The target is a DUF3297 family protein from Comamonas, and the binder is a nanobody.

Target sequence: MTQPTERPALPDHLSIDPRSPHFVAAVFEHDVGIRFNGQERQDVEEYCVSEGWVKVPAGKTLDRKGRPLLMKLKGTVEAYYR

Starting nanobody, the first parent sequence, numbered sequentially along the chain: QVQLQESGGGLVQPGGSLRLSCAASGSIVRRYNRGWYRQDPGKGRELVALISSSGGTWYAGSVKGRFTISRDNAKNTVYLEMSSLKPEDTAVYYCNAMGGSIASLRLQFWGQGTQVTVSS

Folding the sequences together gives this model.
């Protein structure tokens, strides 16, 4: 019988980018959902709940350092564990 | 469907080096984060290294400075170059492909594992 590990509290600011100070590896062991303006989004790479934004890919365009260009969308953000 | 296959494990003396490879089927993996995990007998899997689709890397504190993850998107392959190996690095090493967004991390694919043993 497998016991779930204790889940960390979802941070106010979270990024999937391992170079970011907002990367929290323990969160990625769990199933996270993101709603933006009340709608589920599957493409969020970074969020901040208190500042009210998400970052999503702007296509496949990369910056000069090889990182994907991200588009910041301002709105109501909810992060939750499924 | 994505399939992952690890190779490069083996027996090595302390201080030695190994290079693990993880080949993937399917071009969709280029959009995924790729990682290496390890598992000792009787313990859970530990994330060892992660490389994002854009090439950003992360390492567990226990391996930082000794292990290097890289990817070759043309070959759909990631590598883990391990140096200064210690007995505590002994484990089965699994490669993984994870979705490239916070909400897609549950969409994970795993290899079968390759044994690394560090012993004199």
């Amino acid at each position: 019988m497998t016991q779930p590990t204790e889940r960390p509290a979802l941070p106010d600011h979270l990024s999937i980018d391992p170079r970011s100070p907002h990367f929290v590896a323990a969160v990625f062991e769990h199933d996270v959902g993101i709603r933006f303006n009340g709608q589920e989004r599957q493409d969020v790479e970074e969020y901040c709940v208190s500042e009210g934004w998400v970052k999503v890919p702007a296509g496949k365009t990369l910056d000069r350092k090889g990182r994907p260009l991200l588009m910041k969308l301002k709105g109501t953000v909810e992060a939750y564990y499924r | 469907q994505v399939q992952l296959q690890e190779s490069g494990g083996g027996l090595v003396q302390p201080g030695g080096s190994l290079r693990l490879s993880c080949a993937a089927s399917g071009s969709i993996v280029r959009r995924y984060n790729r990682g290496w995990y390890r598992q000792d007998p009787g313990k859970g899997r530990e994330l060892v290294a992660l490389i994002s689709s854009s090439g950003g890397t992360w390492y567990a504190g226990s391996v930082k400075g000794r292990f290097t993850i890289s990817r070759d998107n043309a070959k759909n392959t990631v590598y883990l170059e391990m140096s200064s190996l210690k007995p505590e690095d002994t484990a089965v090493y699994y490669c993984n492909a994870m979705g490239g967004s916070i909400a897609s991390l549950r969409l994970q694919f795993w290899g079968q594992g390759t044994q690394v043993t560090v012993s004199s």

All structures here, and every verdict on binding, come from computation and not from measurement.

## R106G

The edit replaces a long, positively charged arginine in CDR3 with glycine, which has no side chain. In the parent sequence, the binder's R106 lies against the target's D31 and forms a salt bridge with it.

Even so, the mutant is predicted to bind better, and it becomes the new parent sequence. G106 has no steady contact with the target, while the neighboring binder residue L105 now packs against the target's R82. That new contact may offset part of the loss, but the contacts don't fully explain why giving up a salt bridge helps.

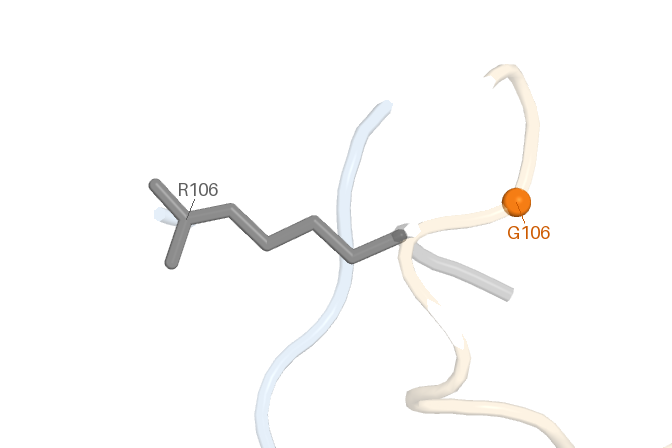
R106G, with the old binder laid onto the new pose, the old side chain in gray and the new one in orange; target residues are blue in these close-ups, but none is near enough to be drawn here. Throughout, dashed lines are the polar contacts of just the one model drawn; the text follows the consensus of the predictions, so the two can differ.

## A103E + L107E

Both edits put a negatively charged glutamate into CDR3. A103 makes only light contact with the target, but with many residues at once: V32, G33, I34, R41, Q42, V44 and R82. L107 has no steady contact.

The mutant is predicted to bind worse, so the parent sequence is unchanged. The model doesn't settle on a trustworthy placement for it, which leaves no new contacts to read. Glutamate is much larger than alanine, and position 103 has target residues on several sides, so crowding there is a plausible cause. The pair can't be separated, however, and the fault may lie partly with L107E.

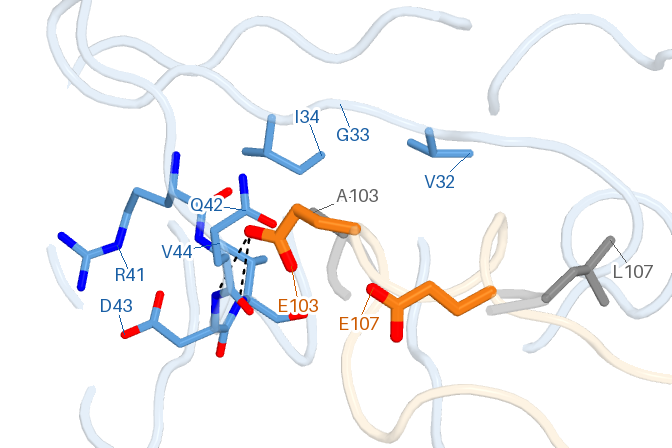
A103E and L107E, with target residues V32, G33, I34, R41, Q42, D43 and V44.

## S54P

S54, in CDR2, packs against the target's R67. The edit swaps this small polar residue for proline.

Predicted binding is about the same, and the parent sequence stays in place. P54 no longer holds any steady contact with the target. Since losing the contact with R67 costs nothing noticeable, serine was probably contributing little there.

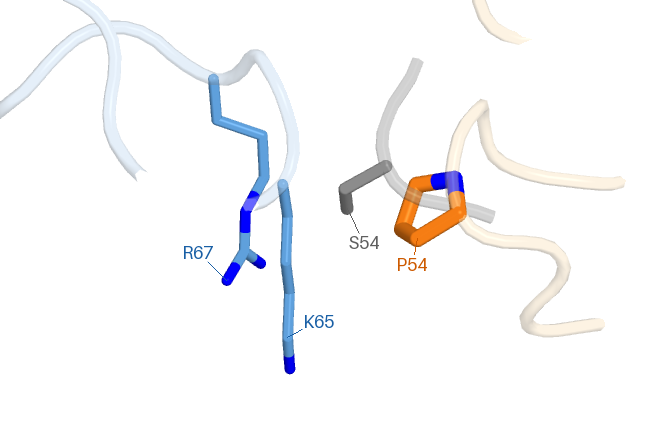
S54P, with target residues K65 and R67.

## W58I + G100H + L105Q

Three edits arrive together. W58, in CDR2, packs its large aromatic side chain on the target's F23 and A25. In CDR3, G100 lightly touches I16 and E45, and L105 packs against R82.

This mutant is predicted to bind worse and is not carried forward. It has no reliable modeled placement, so its contacts can't be compared. Isoleucine is smaller than tryptophan and lacks an aromatic ring to set against F23, which may matter, but G100H and L105Q could be equally responsible.

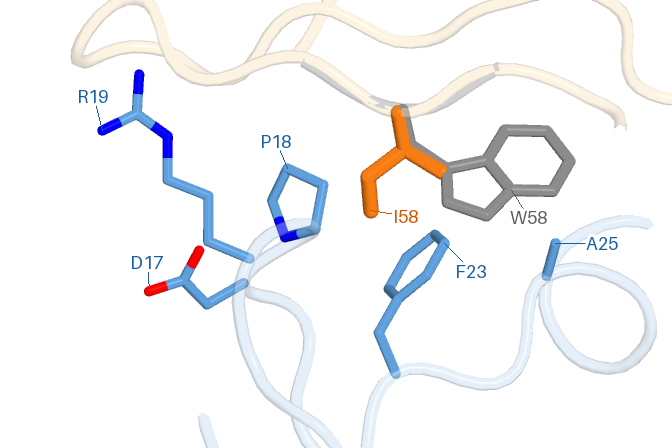
W58I, laid onto the earlier design's pose, with target residues D17, P18, R19, F23 and A25.

## S54D

Position 54 is edited again, this time from serine to aspartate. The parent's S54 still has just its packing contact with the target's R67.

The mutant is predicted to bind better and becomes the parent sequence. D54 forms salt bridges with two target arginines, R19 and R67, and also packs against K65 and R67. The likely reason is charge: this patch of the target is strongly positive, and aspartate brings the negative charge that serine lacks. As the only edit, S54D can take the credit.

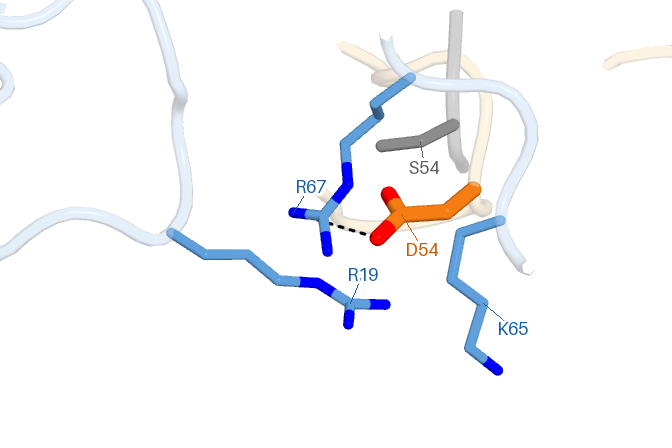
S54D, with target residues R19, K65 and R67.

## W58F + I102L

W58 packs on the target's F23 and A25. I102, in CDR3, is the most deeply engaged residue of the binder: it packs on L14, F28, V32, I34, E45, E46 and Y47, and its backbone hydrogen-bonds with the backbone of V44. The edits change one aromatic residue for another and one hydrophobic residue for another.

The result is predicted to bind worse, and the parent sequence is retained. On paper little is lost. F58 keeps both of its contacts, and L102 keeps the backbone bond, giving up V32 while adding I16 and V44. Phenylalanine is smaller than tryptophan, and leucine is branched differently from isoleucine, so either may fit less well. The contacts don't say which.

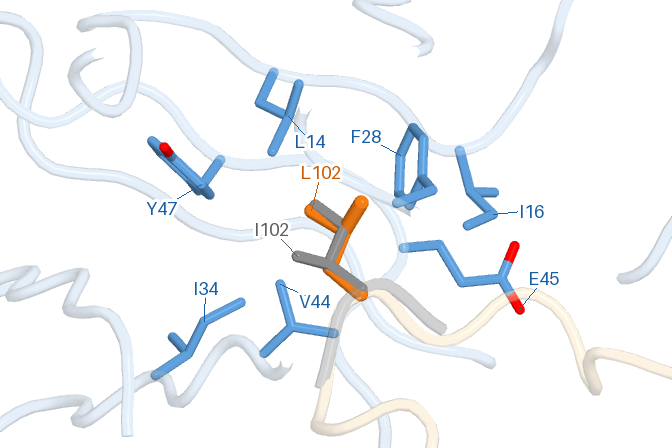
I102L, with target residues L14, I16, F28, I34, V44, E45 and Y47.

## G100S

G100 only grazes the target's I16 and E45. The edit adds a small polar side chain.

The mutant is predicted to bind about as well as the parent sequence, which remains the one to build on. S100 now hydrogen-bonds to E45. A single polar contact to a charged side chain may simply add too little to register.

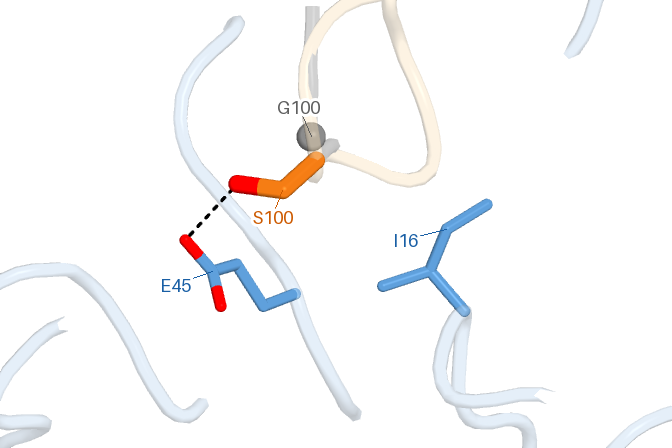
G100S, with target residues I16 and E45.

## S53G + G100S + S104G

G100S returns with two serine-to-glycine edits. S53, in CDR2, lightly touches K65, G66 and R67 of the target, G100 touches I16 and E45, and S104 has no steady contact.

Again, predicted binding hardly changes, and the parent sequence stands. S100 repeats its hydrogen bond to E45, and the binder's R31 adds a salt bridge to the same residue. G53 loses its light contacts, while G104 now brushes Q42. The small gains and losses may cancel out.

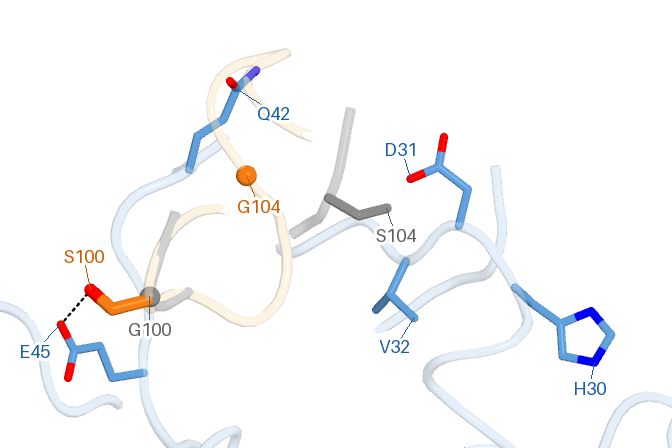
G100S and S104G, with target residues H30, D31, V32, Q42 and E45.

## G55Q + I102V

G55, in CDR2, just reaches the target's R19. I102 sits among its hydrophobic and acidic neighbors as before, and here it is trimmed to valine.

The mutant is predicted to bind about equally well, so nothing is carried forward. Q55 has no steady contact. V102 keeps the backbone bond with V44 and packs on L14, S15, I16, F28, I34, V44 and Y47, though no longer on V32, E45 or E46. Elsewhere, R31 bridges to E45, and the side chains of S101 and S104 hydrogen-bond to the backbones of V44 and V32. Valine is only slightly smaller than isoleucine and equally nonpolar, which probably explains why it is tolerated.

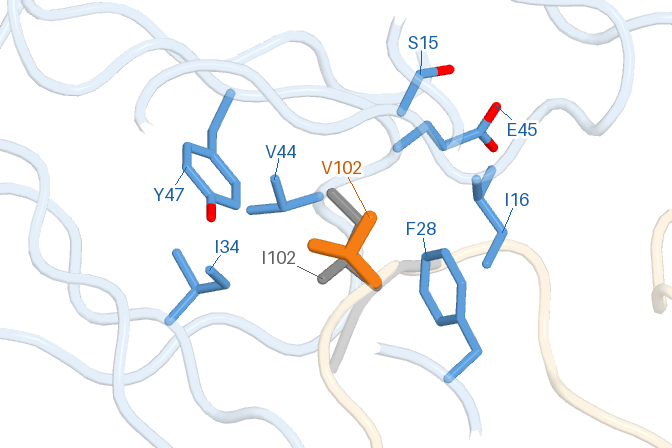
I102V, with target residues S15, I16, F28, I34, V44, E45 and Y47.

## S53F + G100A + I102D

Here the hydrophobic I102 becomes a charged aspartate, alongside two edits at residues that touch the target lightly: S53, near K65, G66 and R67, and G100, near I16 and E45.

The mutant is predicted to bind worse, and the parent sequence holds. The whole pose shifts. D102 leaves its former neighbors for a salt bridge with the target's K60, F53 packs on R67 and P68, and A100 packs on E45. M98 gains F28, L105 gains I16, and S104 gains a backbone-to-backbone bond with Q42, while S101 loses its contacts with Q42 and D43. A charged side chain is likely a poor match for a largely hydrophobic site, though the three edits can't be told apart.

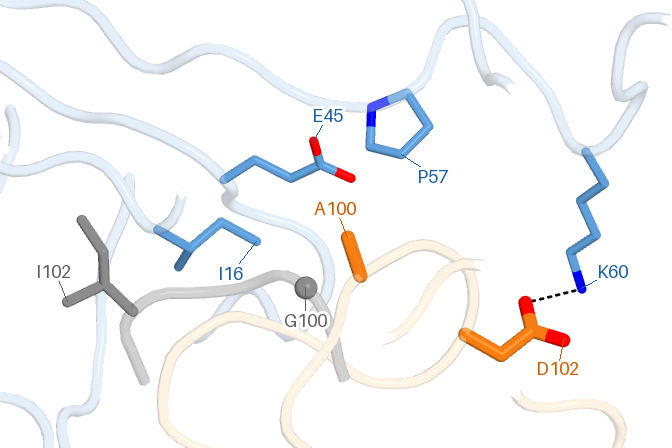
I102D and G100A, with the old binder laid onto the new pose and target residues I16, E45, P57 and K60.

## G56D + I102T

G56, in CDR2, lightly touches the target's P18 and R19. I102 keeps its broad hydrophobic contacts and is changed to threonine, which is smaller and polar.

This mutant is predicted to bind much worse, leaving the parent sequence as it was. No dependable placement emerges from the model. Threonine's polar group may be unwelcome where isoleucine sat among L14, F28, V32 and I34, but G56D could share the blame.

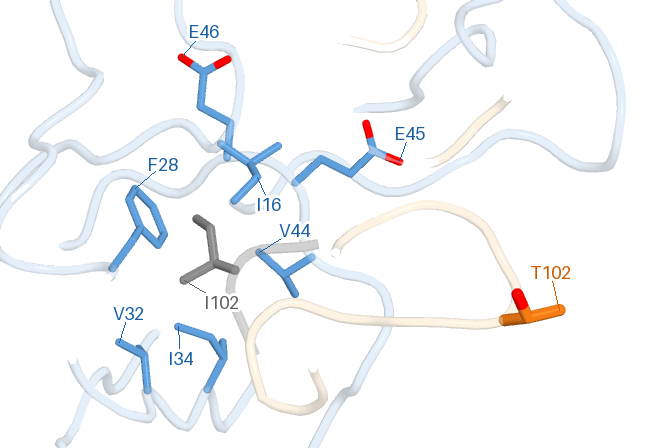
I102T, laid onto the earlier design's pose, with target residues I16, F28, V32, I34, V44, E45 and E46.

## L107H

L107 lightly touches the target's Q42. Histidine brings a polar ring in place of a greasy chain.

Predicted binding is about level with that of the parent sequence, which is kept. H107 packs on Q42, and its side chain hydrogen-bonds to the Q42 backbone. The extra contacts bring no visible benefit, so this edge of the interface may count for little.

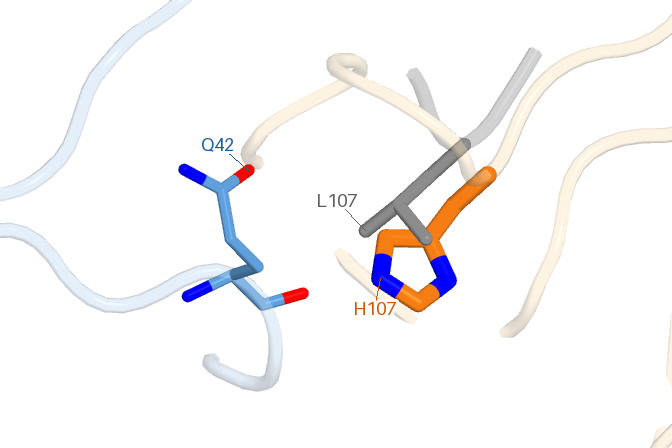
L107H, with target residue Q42.

## G100P + L107D

Two CDR3 positions already seen are edited together. G100 lightly touches the target's I16 and E45, and L107 brushes Q42.

The mutant is predicted to bind better and is the new parent sequence. P100 touches the same two residues just as lightly, and D107 has no steady contact. The visible gain is a salt bridge between the binder's R31 and the target's E45, a pairing of opposite charges. Yet the same bridge appeared in two mutants predicted to be no better, so it doesn't settle the matter, and neither edit can be credited alone.

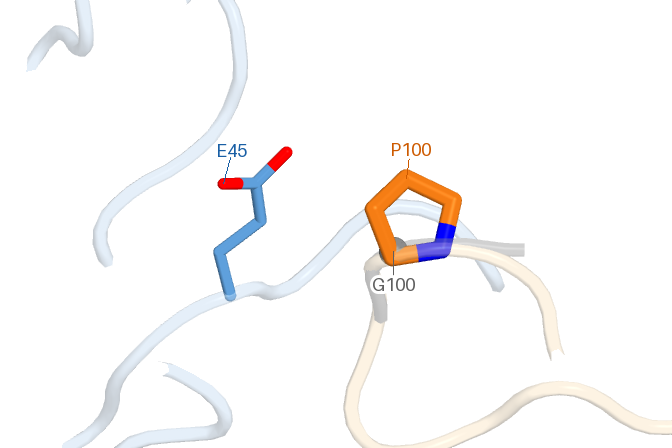
G100P, with target residue E45.

## I102M

I102 is now edited on its own, to methionine, which is also hydrophobic but long and unbranched. The isoleucine packs on the target's L14, F28, V32, I34, E45, E46 and Y47 and pairs its backbone with V44.

Predicted binding is much worse, and the parent sequence stays. M102 keeps the backbone bond and most of the packing, losing V32 and E46 and gaining S15 and I16. The contacts alone don't account for so large a drop. The different shape of the side chain may be the cause, which would mean that being hydrophobic is not enough here.

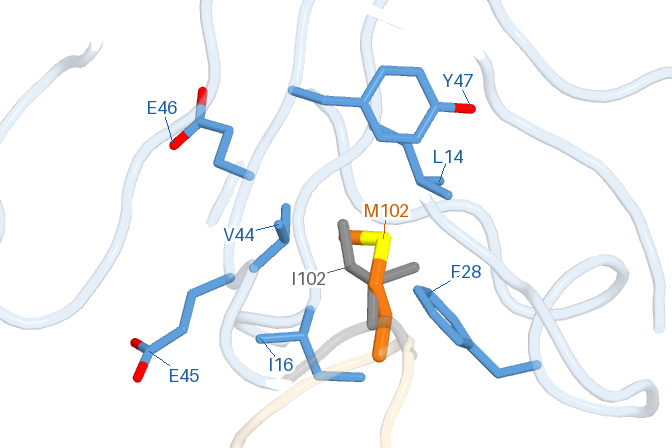
I102M, with target residues L14, I16, F28, V44, E45, E46 and Y47.

## M98R + A103S

M98 lightly touches the target's I16. A103 still makes its many light contacts, from V32 to R82. The edits introduce an arginine and a small polar serine.

The pair is predicted to bind better and is carried forward as the parent sequence. The S103 side chain hydrogen-bonds to the backbone of V32 and also to Q42 and R82. R98 only grazes I16 and F28, and D54 adds a backbone hydrogen bond to R19. Serine is barely larger than alanine, so it may supply polarity without crowding. M98R could still have contributed.

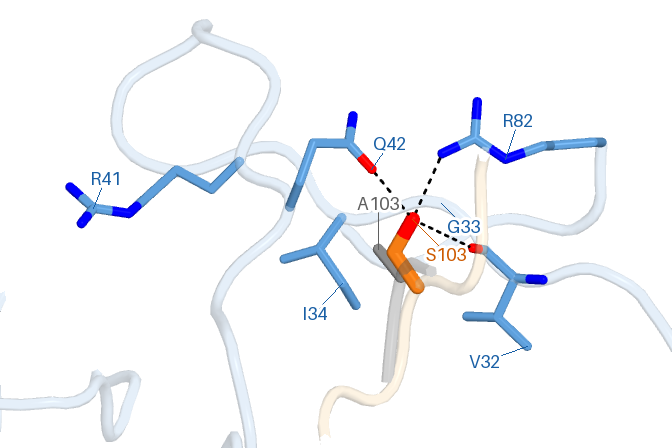
A103S, with target residues V32, G33, I34, R41, Q42 and R82.

## S52G + D54E + S101R

S52 packs on the target's P18. D54 holds its salt bridges to R19 and R67, along with a backbone hydrogen bond to R19. The S101 side chain hydrogen-bonds to the Q42 backbone and packs on D43.

The mutant is predicted to bind worse, so the parent sequence remains. E54 keeps both salt bridges but not the backbone bond. R101 keeps its hydrogen bond and adds packing on Q42, while G52 only brushes P18. R31 gains G66, P100 gains E45 and S104 gains a backbone bond to D31, but framework residue Y37 loses E29. Glycine offers P18 less surface, one possible cost among three inseparable edits.

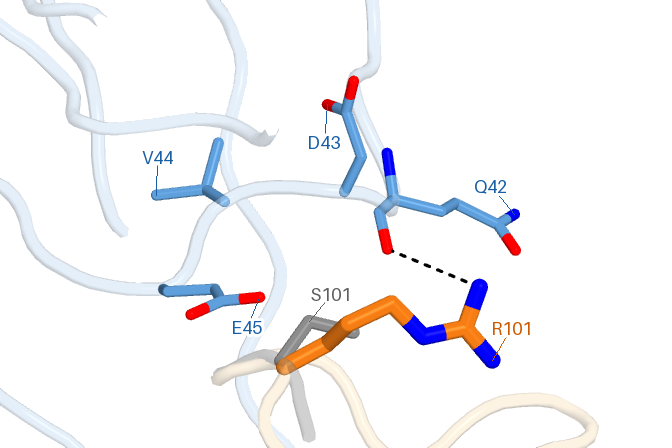
S101R, with target residues Q42, D43, V44 and E45.

## R31G + G99P + Q108N

R31, in CDR1, forms a salt bridge with the target's E45 and packs on L62 and P68. G99 has no steady contact, and Q108 lightly touches D31.

The mutant is predicted to bind better and becomes the parent sequence. G31 and P99 have no steady contacts, and N108 touches D31 as lightly as before. P100 now packs on E45, while S104 packs on D31 and pairs its backbone with V32. Against this, D54 loses its backbone bond to R19, S101 loses D43, and S103 loses its bond to the V32 backbone. The contacts don't clearly explain the gain, which belongs to the trio as a whole.

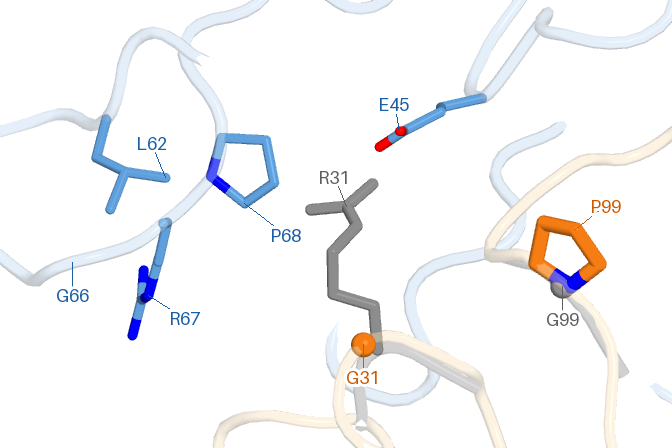
R31G and G99P, with target residues E45, L62, G66, R67 and P68.

## S104N

S104 packs on the target's D31 and bonds to the backbone of V32 through both its backbone and its side chain. Asparagine is a larger polar residue.

The mutant is predicted to bind about the same, and the parent sequence is kept. N104 retains those contacts and adds hydrogen bonds to D31 and the H30 backbone. S103 regains its bond to the V32 backbone, and L105 picks up G33. In exchange, I102 loses V32, and L105 loses E40 and Q42. Gains at one residue may be paid for by its neighbors.

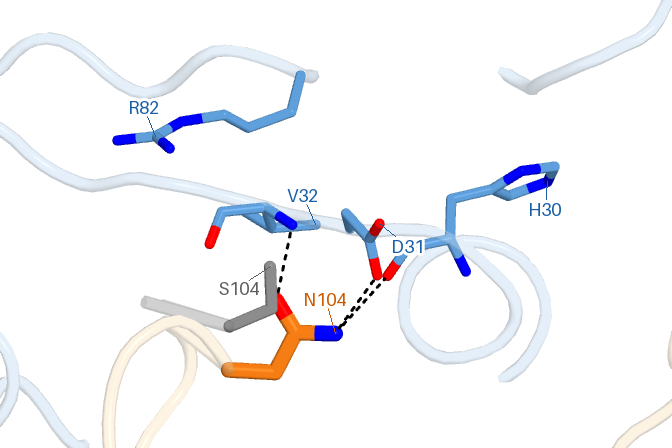
S104N, with target residues H30, D31, V32 and R82.

## What this target wants from a binder

The best design overall is the mutant carrying R31G + G99P + Q108N on top of the earlier accepted edits. It is predicted to bind much better than the starting nanobody.

Final nanobody: QVQLQESGGGLVQPGGSLRLSCAASGSIVRGYNRGWYRQDPGKGRELVALISSDGGTWYAGSVKGRFTISRDNAKNTVYLEMSSLKPEDTAVYYCNARPPSISSLGDNFWGQGTQVTVSS

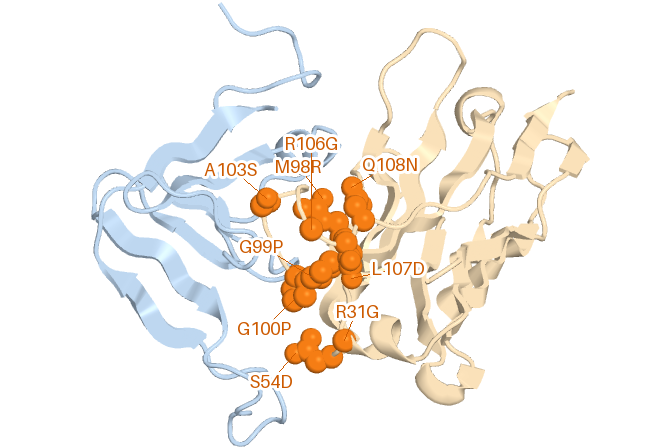
The whole final complex, with the target in pale blue, the binder in pale orange and the side chains that differ from the start shown as orange spheres.

The predictions favor a branched, hydrophobic side chain at binder position 102, set among the target's L14, F28, V32, I34 and Y47. Isoleucine serves best, and valine is tolerated. Methionine alone is much worse, while leucine, threonine and aspartate all appear in losing combinations.

At position 54, they favor a negative charge facing the target's R19 and R67. Aspartate earns this on its own; glutamate was tried only within a losing trio. At position 58, tryptophan packs on P18, F23 and A25, and both mutants that replace it fare worse, though never as a single edit.

Position 103 seems to suit something small and polar, such as serine, near V32, Q42 and R82, whereas glutamate is best avoided. Both readings come from paired edits. Serines at 52 and 101, touching P18 and the Q42 backbone, look worth keeping, with similar doubt.

Finally, more contacts don't guarantee better predicted binding. Glycine at 106 is favored despite the salt bridge it gives up, and added hydrogen bonds at 100, 104 and 107 bring no clear gain.